Designing an antibody against a DRBM domain-containing protein from Fistulina hepatica

Target sequence: MNNQHIDGSVRLNNYLQAKNRLNALNYEQYMEGPRNAPTWTVRVKIDGVVLGSASGRQIHIARDLAANQALETLIQAWGY

Starting antibody Fv, with heavy (H:) and light (L:) chains each numbered sequentially: VH: QVQLQQSGAEVKKPGESLKISCEASGYTSTKDFIGWVRQMPGKGLEWMGIIEIDESATRYSPPFQGQVTITADRSITTAYLEWSSLKASDTAMYYCARFDDDDDDDLKEPWGQGTLVTVSS VL: DIQMTQSPDSLAVSLGERATINCESSQTLLSDDSGDNWLAWYQQKPGQPPKLLISWASKRASGVPDRFSGSGSGTSFTLTISSLQAEDVAVYYCQQYYTYLYTFGQGTRLEIK

Structure prediction before any mutation:
């Protein structure tokens, strides 16, 4: 039940594709901390501007959260 | 057996861009990391940054953050080191090295043969 | 950022004698969960890439002669060459891989006295 954003990267991709803006999308991924307990950070950029950012122990969760943040921002700016 | 093959030596002028490569061949582990190391003439080894190949997740050493870009192509297990605008001070030997993230494995550390980059006015 | 400091910066040792190189880290390299020390030693000869000698503070890499040994734990580590050979003339580096922000020591030049 806590995983309502698990497909955030797919949803963002589909939104941008429908707007013909997929080429504006860029992901940046970083890792830090001790190698036996890493922290992953994902940033979602649209036209070079960071619109979503999340960190966590699992990169795919961080990616989906960051993507959902960016998607929420884009919907407010560009509409459904 | 893992092997690292680097792209050939480069002679460039200040202001030019450059992208050099490091191709890993052989066995794949569950995670592959490629790191880049600079050695300026007569100087020691300087860690520049590391990339995890599958996710393209990076960590740069502070002096190199924003100065170079490390990327990867997962389909050919290749890492890249890129400058948008070279400086004479970028003249150095550049090595790549493979690292394994698995605690239980022997550390196998093939190093690439090096790519000499010369930037002269 | 984990700083790695080697001592001495250079040394000269007679053939067949013992060479000792020290390395200190600004933070522990000992992993609580595995008991491993995330420390490597490299040898670099002129015109060549670095060659791995020791991993995990004390594990000799394949093909490395028995005269090379590593010891230490936590923040203090030692590379020992028990009987120096002519081919051991090189620069030696310690390197931590405890975090993804890897760092090298400044290097120790080893020469024949």
């Amino acid at each position: 039940m806590n995983n309502q954003h698990i497909d955030g990267s797919v949803r963002l991709n589909n939104y941008l594709q429908a707007k013909n803006r997929l080429n504006a999308l860029n992901y940046e991924q970083y890792m830090e901390g001790p190698r036996n307990a890493p922290t992953w950070t994902v940033r979602v950029k649209i036209d070079g501007v960071v619109l979503g950012s999340a960190s966590g122990r699992q990169i795919h969760i961080a990616r989906d959260l960051a993507a959902n943040q960016a998607l929420e921002t884009l919907i407010q700016a560009w509409g459904y | 057996q893992v092997q690292l093959q680097q792209s050939g030596a480069e002679v460039k002028k200040p202001g030019e861009s450059l992208k050099i490569s490091c191709e890993a061949s052989g066995y794949t582990s569950t995670k592959d990391f490629i790191g880049w190391v600079r050695q300026m003439p007569g100087k020691g080894l300087e860690w520049m940054g590391i990339i995890e190949i599958d996710e393209s997740a990076t960590r740069y050493s502070p002096p190199f953050q924003g100065q170079v870009t490390i990327t990867a192509d997962r389909s050919i297990t290749t890492a890249y080191l890129e400058w948008s605008s070279l400086k004479a001070s970028d003249t150095a030997m550049y090595y790549c090295a493979r690292f394994d993230d698995d605690d239980d494995d022997d550390l196998k550390e093939p190093w690439g043969q090096g790519t000499l980059v010369t930037v002269s006015s | 950022d984990i700083q790695m400091t080697q001592s001495p910066d250079s040394l000269a040792v007679s053939l067949g004698e013992r060479a000792t190189i020290n390395c200190e880290s600004s933070q522990t390299l000992l992993s609580d969960d595995s008991g491993d020390n995330w420390l490597a030693w490299y040898q670099q000869k002129p015109g060549q890439p670095p060659k791995l000698l020791i991993s995990w503070a004390s594990k000799r890499a394949s093909g490395v002669p028995d005269r090379f040994s590593g010891s230490g734990s936590g923040t203090s580590f030692t590379l020992t060459i028990s009987s120096l050979q002519a081919e051991d003339v090189a620069v030696y580096y310690c390197q931590q891989y405890y975090t993804y922000l890897y760092t090298f020591g400044q290097g120790t030049r080893l020469e024949i006295k």

All structures and changes in binding described here come from computation, not experiment.

1. What happens with H:D101P, which replaces a CDR-H3 aspartate that forms a salt bridge with the target's Arg35? The mutation is predicted to weaken binding, and the complex can no longer be modelled reliably. Proline has no charge to offer arginine and restricts the backbone, either of which could matter. The starting design remains the parent sequence, the one the next step builds on.

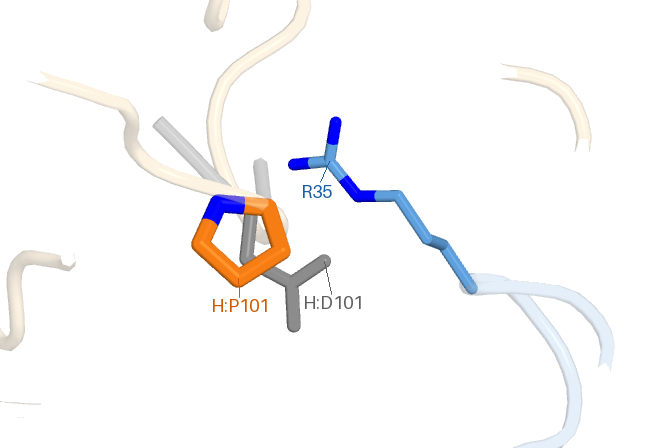
H:D101P overlaid on the parent's pose near Arg35, with the old side chain gray, the new one orange and target residues blue, as in all close-ups. The close-ups each come from a single predicted structure, whose polar contacts are dashed; the text follows the consensus of the predictions, so the two can differ.

2. How does H:I50F + L:T99D fare? H:Ile50 in CDR-H2 just grazes the target's Met31, while L:Thr99 in CDR-L3 rests against Gly33 (residues without a prefix are always the target's). The pair is predicted to weaken binding greatly and yields no dependable structure. Added bulk or a poorly accommodated charge could be responsible, and both mutations are dropped.

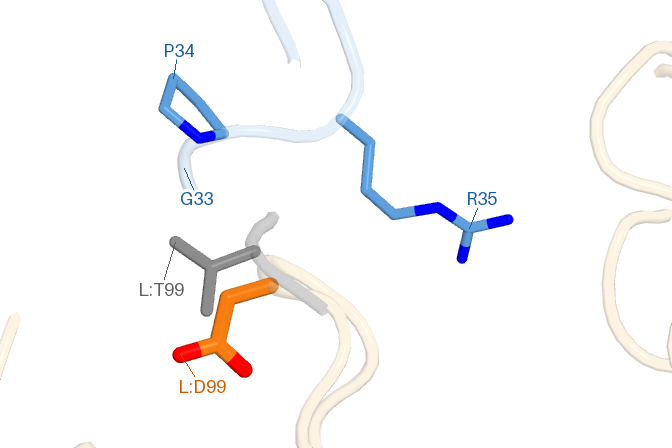
L:T99D beside target Gly33, Pro34 and Arg35.

3. What about L:S31D + L:Y100F? L:Ser31 in CDR-L1 hydrogen-bonds to Asn36, and L:Tyr100 in CDR-L3 lies against Met31, Glu32, Arg35 and Pro38. Together they are predicted to strengthen binding, and both enter the parent sequence. L:Asp31 keeps the bond to Asn36, although L:Asp33 loses its own. L:Phe100 retains the ring's contacts and adds a backbone hydrogen bond with Gly33, while H:Arg59 now reaches Met31. The tyrosine hydroxyl seems dispensable, but either mutation could supply the gain.

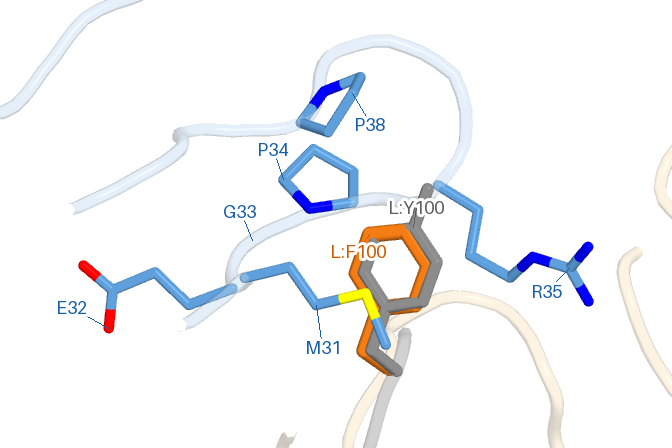
L:Y100F among target Met31, Glu32, Gly33, Pro34, Arg35 and Pro38.

4. Does it matter if L:T99S removes a methyl group from the threonine resting on Gly33? It does: this step is predicted to weaken binding and is not kept. Serine only brushes Gly33, Pro34 and Arg35. Since the hydroxyl remains, threonine's branched shape is probably what makes the close fit against this target loop.

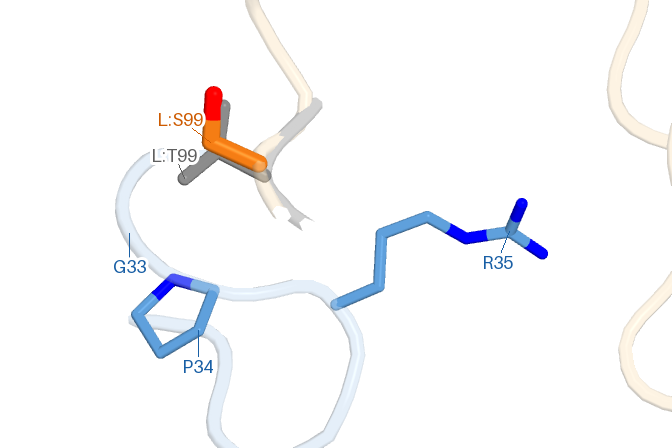
L:T99S next to target Gly33, Pro34 and Arg35.

5. What follows from H:T58R + L:F100E? H:Thr58 in CDR-H2 makes backbone hydrogen bonds with Gln29 and Met31 on a target strand, and L:Phe100 sits between Met31, Glu32, Arg35 and Pro38. The combination is predicted to weaken binding sharply, leaving the arrangement of the complex uncertain, so the parent stands. Glutamate may be a poor substitute for a ring beside methionine, proline and another acid, though the arginine could also contribute.

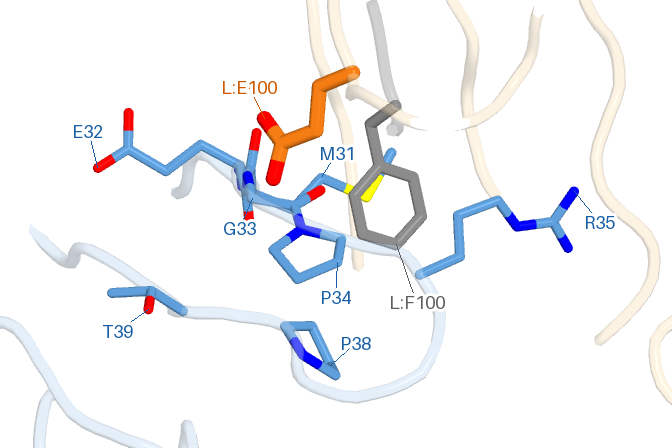
L:F100E overlaid on the parent's pose, with target Met31, Glu32, Arg35 and Pro38.

6. And H:E52L + H:T58I, which changes the CDR-H2 glutamate lying against Met31 and the threonine paired with the target strand? This step is predicted to strengthen binding and becomes the parent sequence. H:Leu52 touches Trp40 as well as Met31, and H:Ile58 preserves the backbone bonds to Gln29 and Met31. Leucine plausibly suits this nonpolar patch better than an acid, and isoleucine favors strand conformations, but their contributions are not separated.

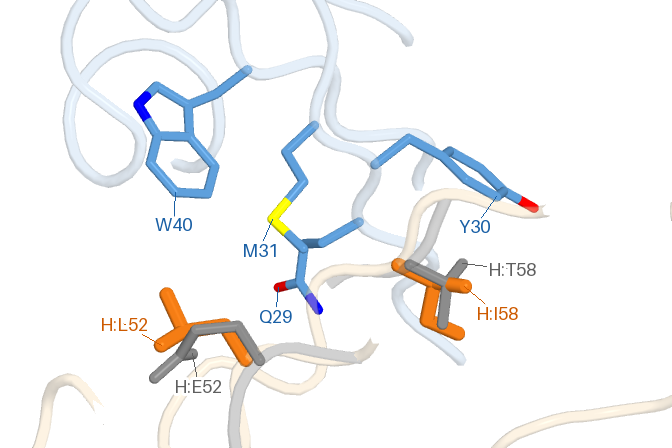
H:E52L + H:T58I facing target Gln29, Tyr30, Met31 and Trp40.

7. What does H:R59S do? This CDR-H2 arginine formed a salt bridge with Glu32 in the starting design, but in the current parent it just leans on Met31. Serine is predicted to strengthen binding and is carried forward. It still touches Met31, so the contacts do little to explain the gain. Perhaps a long, charged side chain is costly here once it lacks a partner.

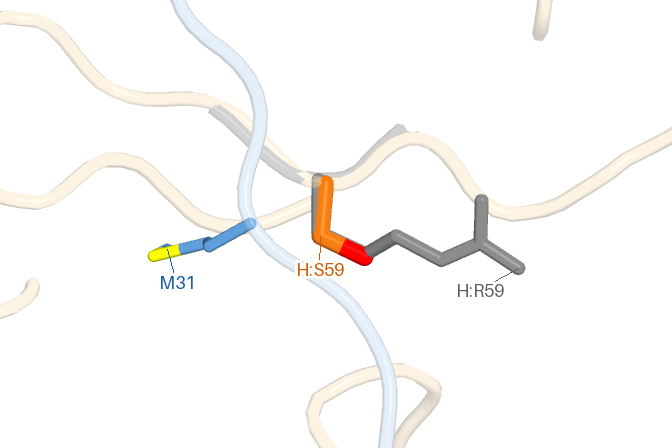
H:R59S beside target Met31.

8. How does the complex respond to H:F33Q + L:T99N, replacing the CDR-H1 ring on Met31 and the threonine on Gly33? The pair is predicted to weaken binding substantially and is set aside. H:Gln33 leaves Met31 and scarcely reaches Arg35, while L:Asn99 only skims the target loop. H:Ile50 loses Met31 and L:Trp38 loses Asn36. New hydrogen bonds from H:Ser59 to Met31 and L:Tyr97 to Arg35 apparently cannot make up for the looser packing.

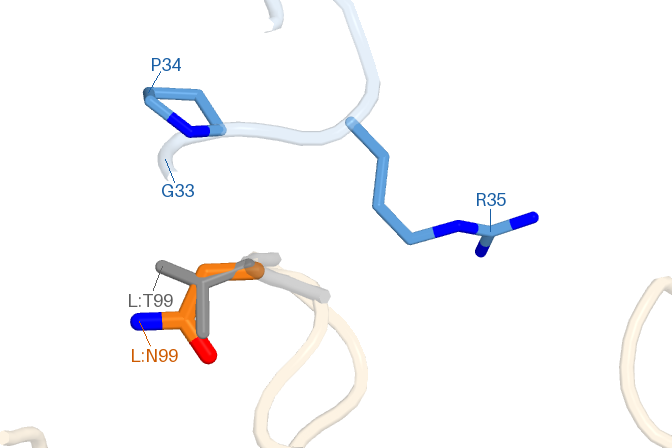
L:T99N near target Gly33, Pro34 and Arg35.

9. What comes of L:Y102H, at a CDR-L3 tyrosine that both presses against Arg35 and hydrogen-bonds to it? Histidine is predicted to strengthen binding, and it joins the parent sequence. It keeps the hydrogen bond without the packing. Arg35 also gains a bond to the backbone of H:Phe99 and gives up its salt bridge with H:Asp101. The smaller ring may let the arginine settle more comfortably, which suggests that this salt bridge is not essential.

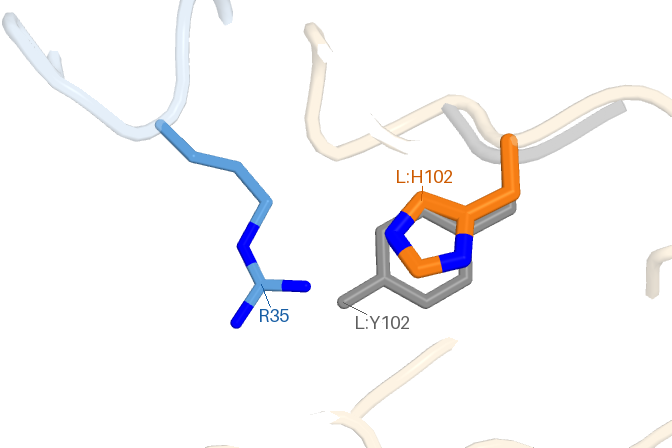
L:Y102H beside target Arg35.

10. What is the effect of H:A57D + L:H102E? H:Ala57 in CDR-H2 nestles against Gln29 and Trp40, and L:His102 hydrogen-bonds to Arg35. The two acids are predicted to weaken binding markedly and are discarded. Each finds a partner: H:Asp57 hydrogen-bonds to Gln29 while touching Met31 and Trp40, and L:Glu102 forms a salt bridge with Arg35. However, H:Leu52 loses Met31 and Trp40, H:Ile50 loses Met31, and the positive H:Lys108 ends up near Arg35. The disrupted packing and charge repulsion probably outweigh the new bonds.

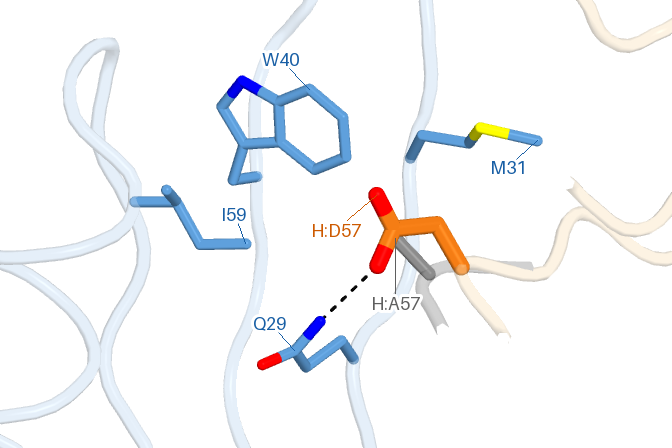
H:A57D with target Gln29, Met31, Trp40 and Ile59.

11. Where does H:L52M + L:F100G lead? The leucine covers Met31 and Trp40, and the phenylalanine spans Met31, Glu32, Arg35 and Pro38. This step is predicted to weaken binding severely, with no trustworthy placement of the antibody, and the parent is unchanged. Glycine would leave a gap and loosen CDR-L3, a likely cause, although methionine's part is unknown.

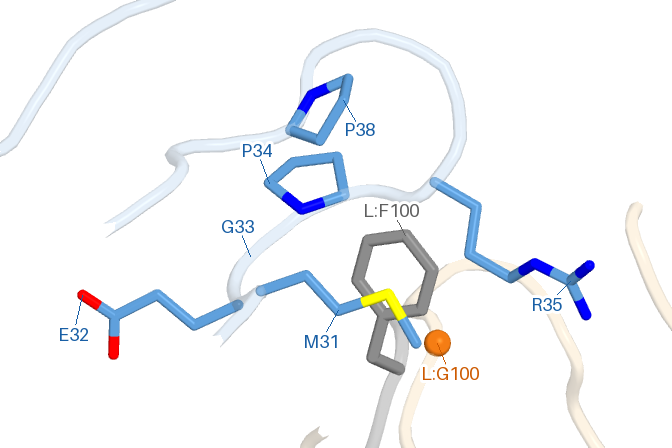
L:F100G overlaid on the parent's pose, with target Met31, Glu32, Arg35 and Pro38.

12. What if H:L52I + H:F99S alters that same leucine along with the CDR-H3 phenylalanine whose backbone bonds to Arg35? The pair is predicted to weaken binding and is not adopted. H:Ile52 still meets Met31 and Trp40, and H:Ser99 hydrogen-bonds to Arg35, but H:Glu55 slips away from the target's Ile59. With so much preserved, the cause is unclear, though altered branching or the missing ring could disturb neighboring residues.

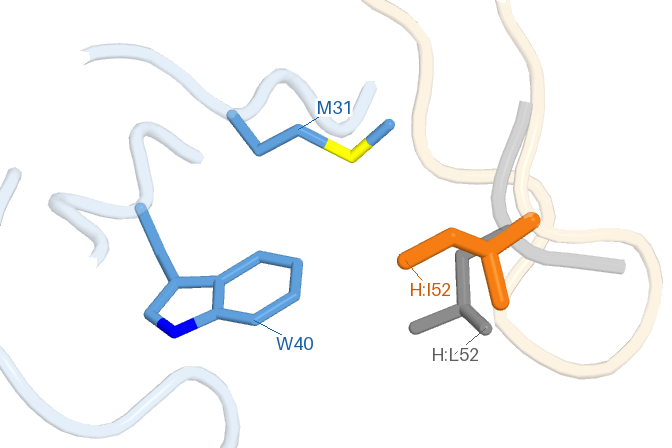
H:L52I against target Met31 and Trp40.

13. How about H:A57G + H:I58T, which removes the methyl against Gln29 and Trp40 and restores the original threonine opposite the target strand? These mutations are predicted to weaken binding considerably, and neither is retained. H:Thr58 keeps the backbone bonds, but H:Gly57 makes only faint contact and the antibody shifts, parting H:Ile50 from Met31 and the framework's H:Tyr60 from Tyr30. The alanine and isoleucine may together hold this edge in position.

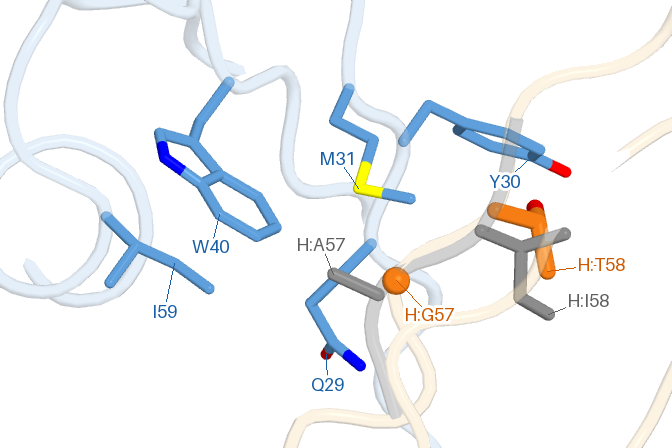
H:A57G + H:I58T alongside target Gln29, Tyr30, Met31, Trp40 and Ile59.

14. What results from H:F33D + H:A57H, changing the ring on Met31 and the alanine beside Gln29 and Trp40? The combination is predicted to weaken binding greatly and gives no credible complex, so it is dropped. Aspartate would put a charge next to methionine, and histidine may crowd a site that alanine fits. Either could be enough.

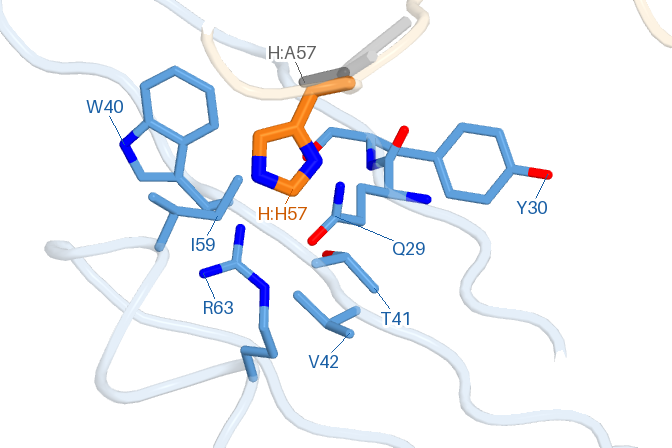
H:A57H overlaid on the parent's pose, near target Gln29, Tyr30, Trp40, Ile59 and Arg63.

15. What does L:F100L do on its own, exchanging the ring among Met31, Glu32, Arg35 and Pro38 for another hydrophobic side chain? It is predicted to weaken binding by a wide margin, and phenylalanine stays. Leucine keeps most contacts, including the backbone bond with Gly33, but no longer reaches Pro38, and H:Ile50 loses Met31. The site seems to need the breadth of an aromatic ring, consistent with steps 5 and 11.

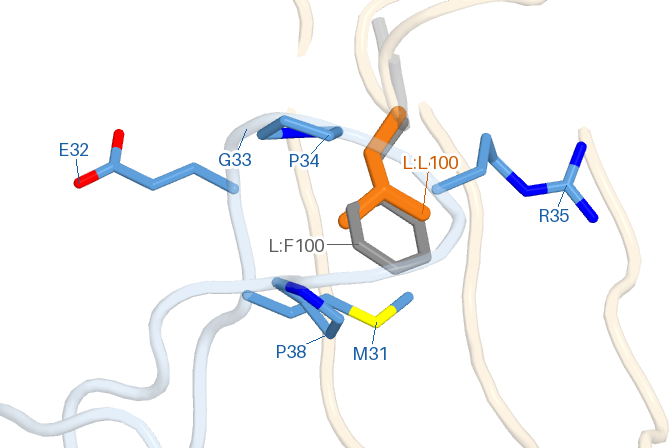
L:F100L among target Met31, Glu32, Gly33, Arg35 and Pro38.

16. How does L:Y98W + L:T99A turn out? L:Tyr98 in CDR-L3 lies on Pro34 and shares a backbone hydrogen bond with Arg35, while L:Thr99 now touches both Gly33 and Pro34. The step is predicted to weaken binding heavily and is rejected. Tryptophan preserves the tyrosine's contacts, but alanine hardly meets the loop, and the H:Ile50 contact with Met31 and H:Phe99 bond to Arg35 disappear. Step 4 makes the shortened side chain a suspect, without clearing tryptophan.

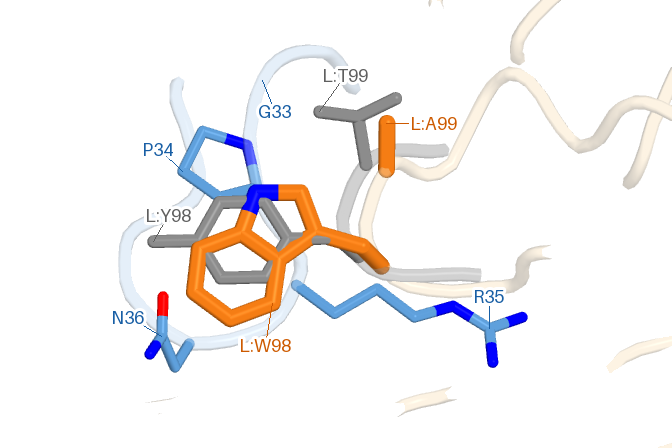
L:Y98W + L:T99A by target Gly33, Pro34, Arg35 and Asn36.

17. And if L:T99L puts a larger, nonpolar side chain in place of the threonine on Gly33 and Pro34? This mutation is predicted to weaken binding drastically, with no reliable structure, so the parent keeps threonine. Leucine may be too long or miss the hydroxyl. Taken with serine, aspartate, asparagine and alanine, it suggests a site closely matched to threonine's size and shape.

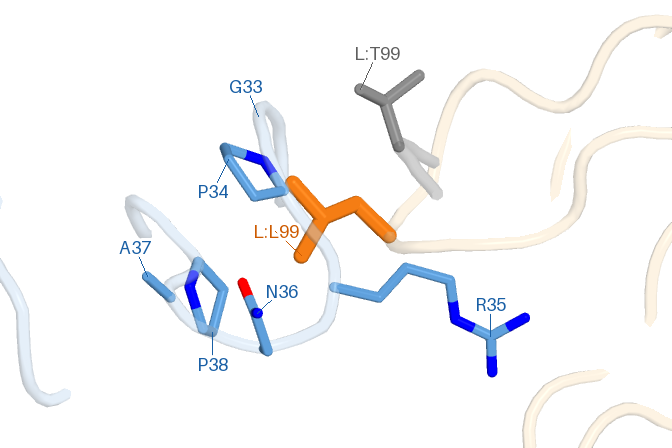
L:T99L overlaid on the parent's pose, along the target loop from Gly33 to Pro38.

18. What happens with H:L52I + H:S59T? The leucine contacts Met31 and Trp40, while the serine touches Met31 and, in the current parent, hydrogen-bonds to its backbone. The pair is predicted to weaken binding greatly and is not kept. H:Ile52 holds both contacts, and H:Thr59 keeps the hydrogen bond but loses the packing. Arg35 trades its bond to H:Phe99 for the earlier salt bridge with H:Asp101. Branching close to the backbone may fit poorly at either position, but isoleucine is never tested alone.

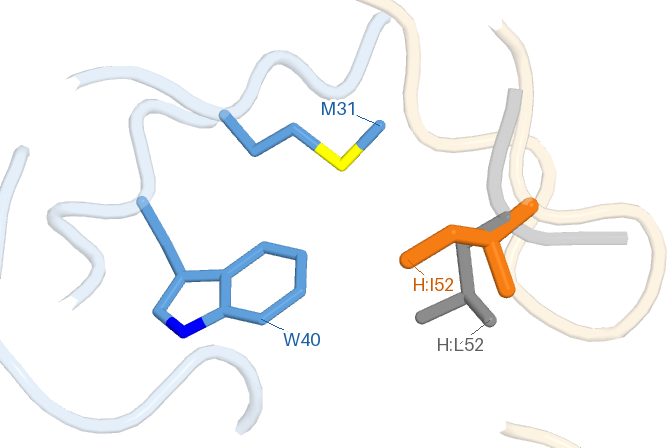
H:L52I next to target Met31 and Trp40.

The best design is the parent sequence established in step 9. It carries H:E52L + H:T58I + H:R59S + L:S31D + L:Y100F + L:Y102H and is predicted to bind far more strongly than the starting antibody, with a confidently modelled interface.

Final sequence: VH: QVQLQQSGAEVKKPGESLKISCEASGYTSTKDFIGWVRQMPGKGLEWMGIILIDESAISYSPPFQGQVTITADRSITTAYLEWSSLKASDTAMYYCARFDDDDDDDLKEPWGQGTLVTVSS VL: DIQMTQSPDSLAVSLGERATINCESSQTLLDDDSGDNWLAWYQQKPGQPPKLLISWASKRASGVPDRFSGSGSGTSFTLTISSLQAEDVAVYYCQQYYTFLHTFGQGTRLEIK

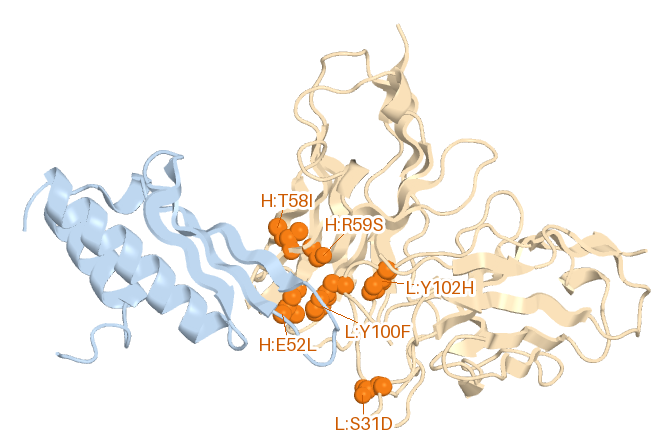
The whole final complex, with the target pale blue, the antibody pale orange and side chains that differ from the start as orange spheres.

Along the target's strand, the predictions favor nonpolar cover for Met31 and Trp40. H:Phe33, H:Ile50 and H:Leu52 gather around Met31, with the leucine and the compact H:Ala57 reaching Trp40. H:Ile58 pairs its backbone with Gln29 and Met31, and a small, polar H:Ser59 is preferred to arginine. At the margins, H:Tyr60 meets Tyr30, and H:Glu55 touches Ile59 and forms a salt bridge with Arg63.

At the target's loop, they favor an aromatic ring at L:100 that reaches Pro38, and threonine at L:99 against Gly33 and Pro34. Arg35 is held by L:His102, the backbones of L:Tyr98 and H:Phe99, and the ring of L:Trp38, while L:Asp31 hydrogen-bonds to Asn36.

The clearest things to avoid are replacing L:Thr99, removing the ring at L:100 and putting proline at H:101. Paired mutations also argue, less directly, against polar residues at H:33, isoleucine at H:52 and departures from alanine at H:57. Overall, the predictions favor preserving the close fit around Met31 and the loop over adding hydrogen bonds or salt bridges at its expense.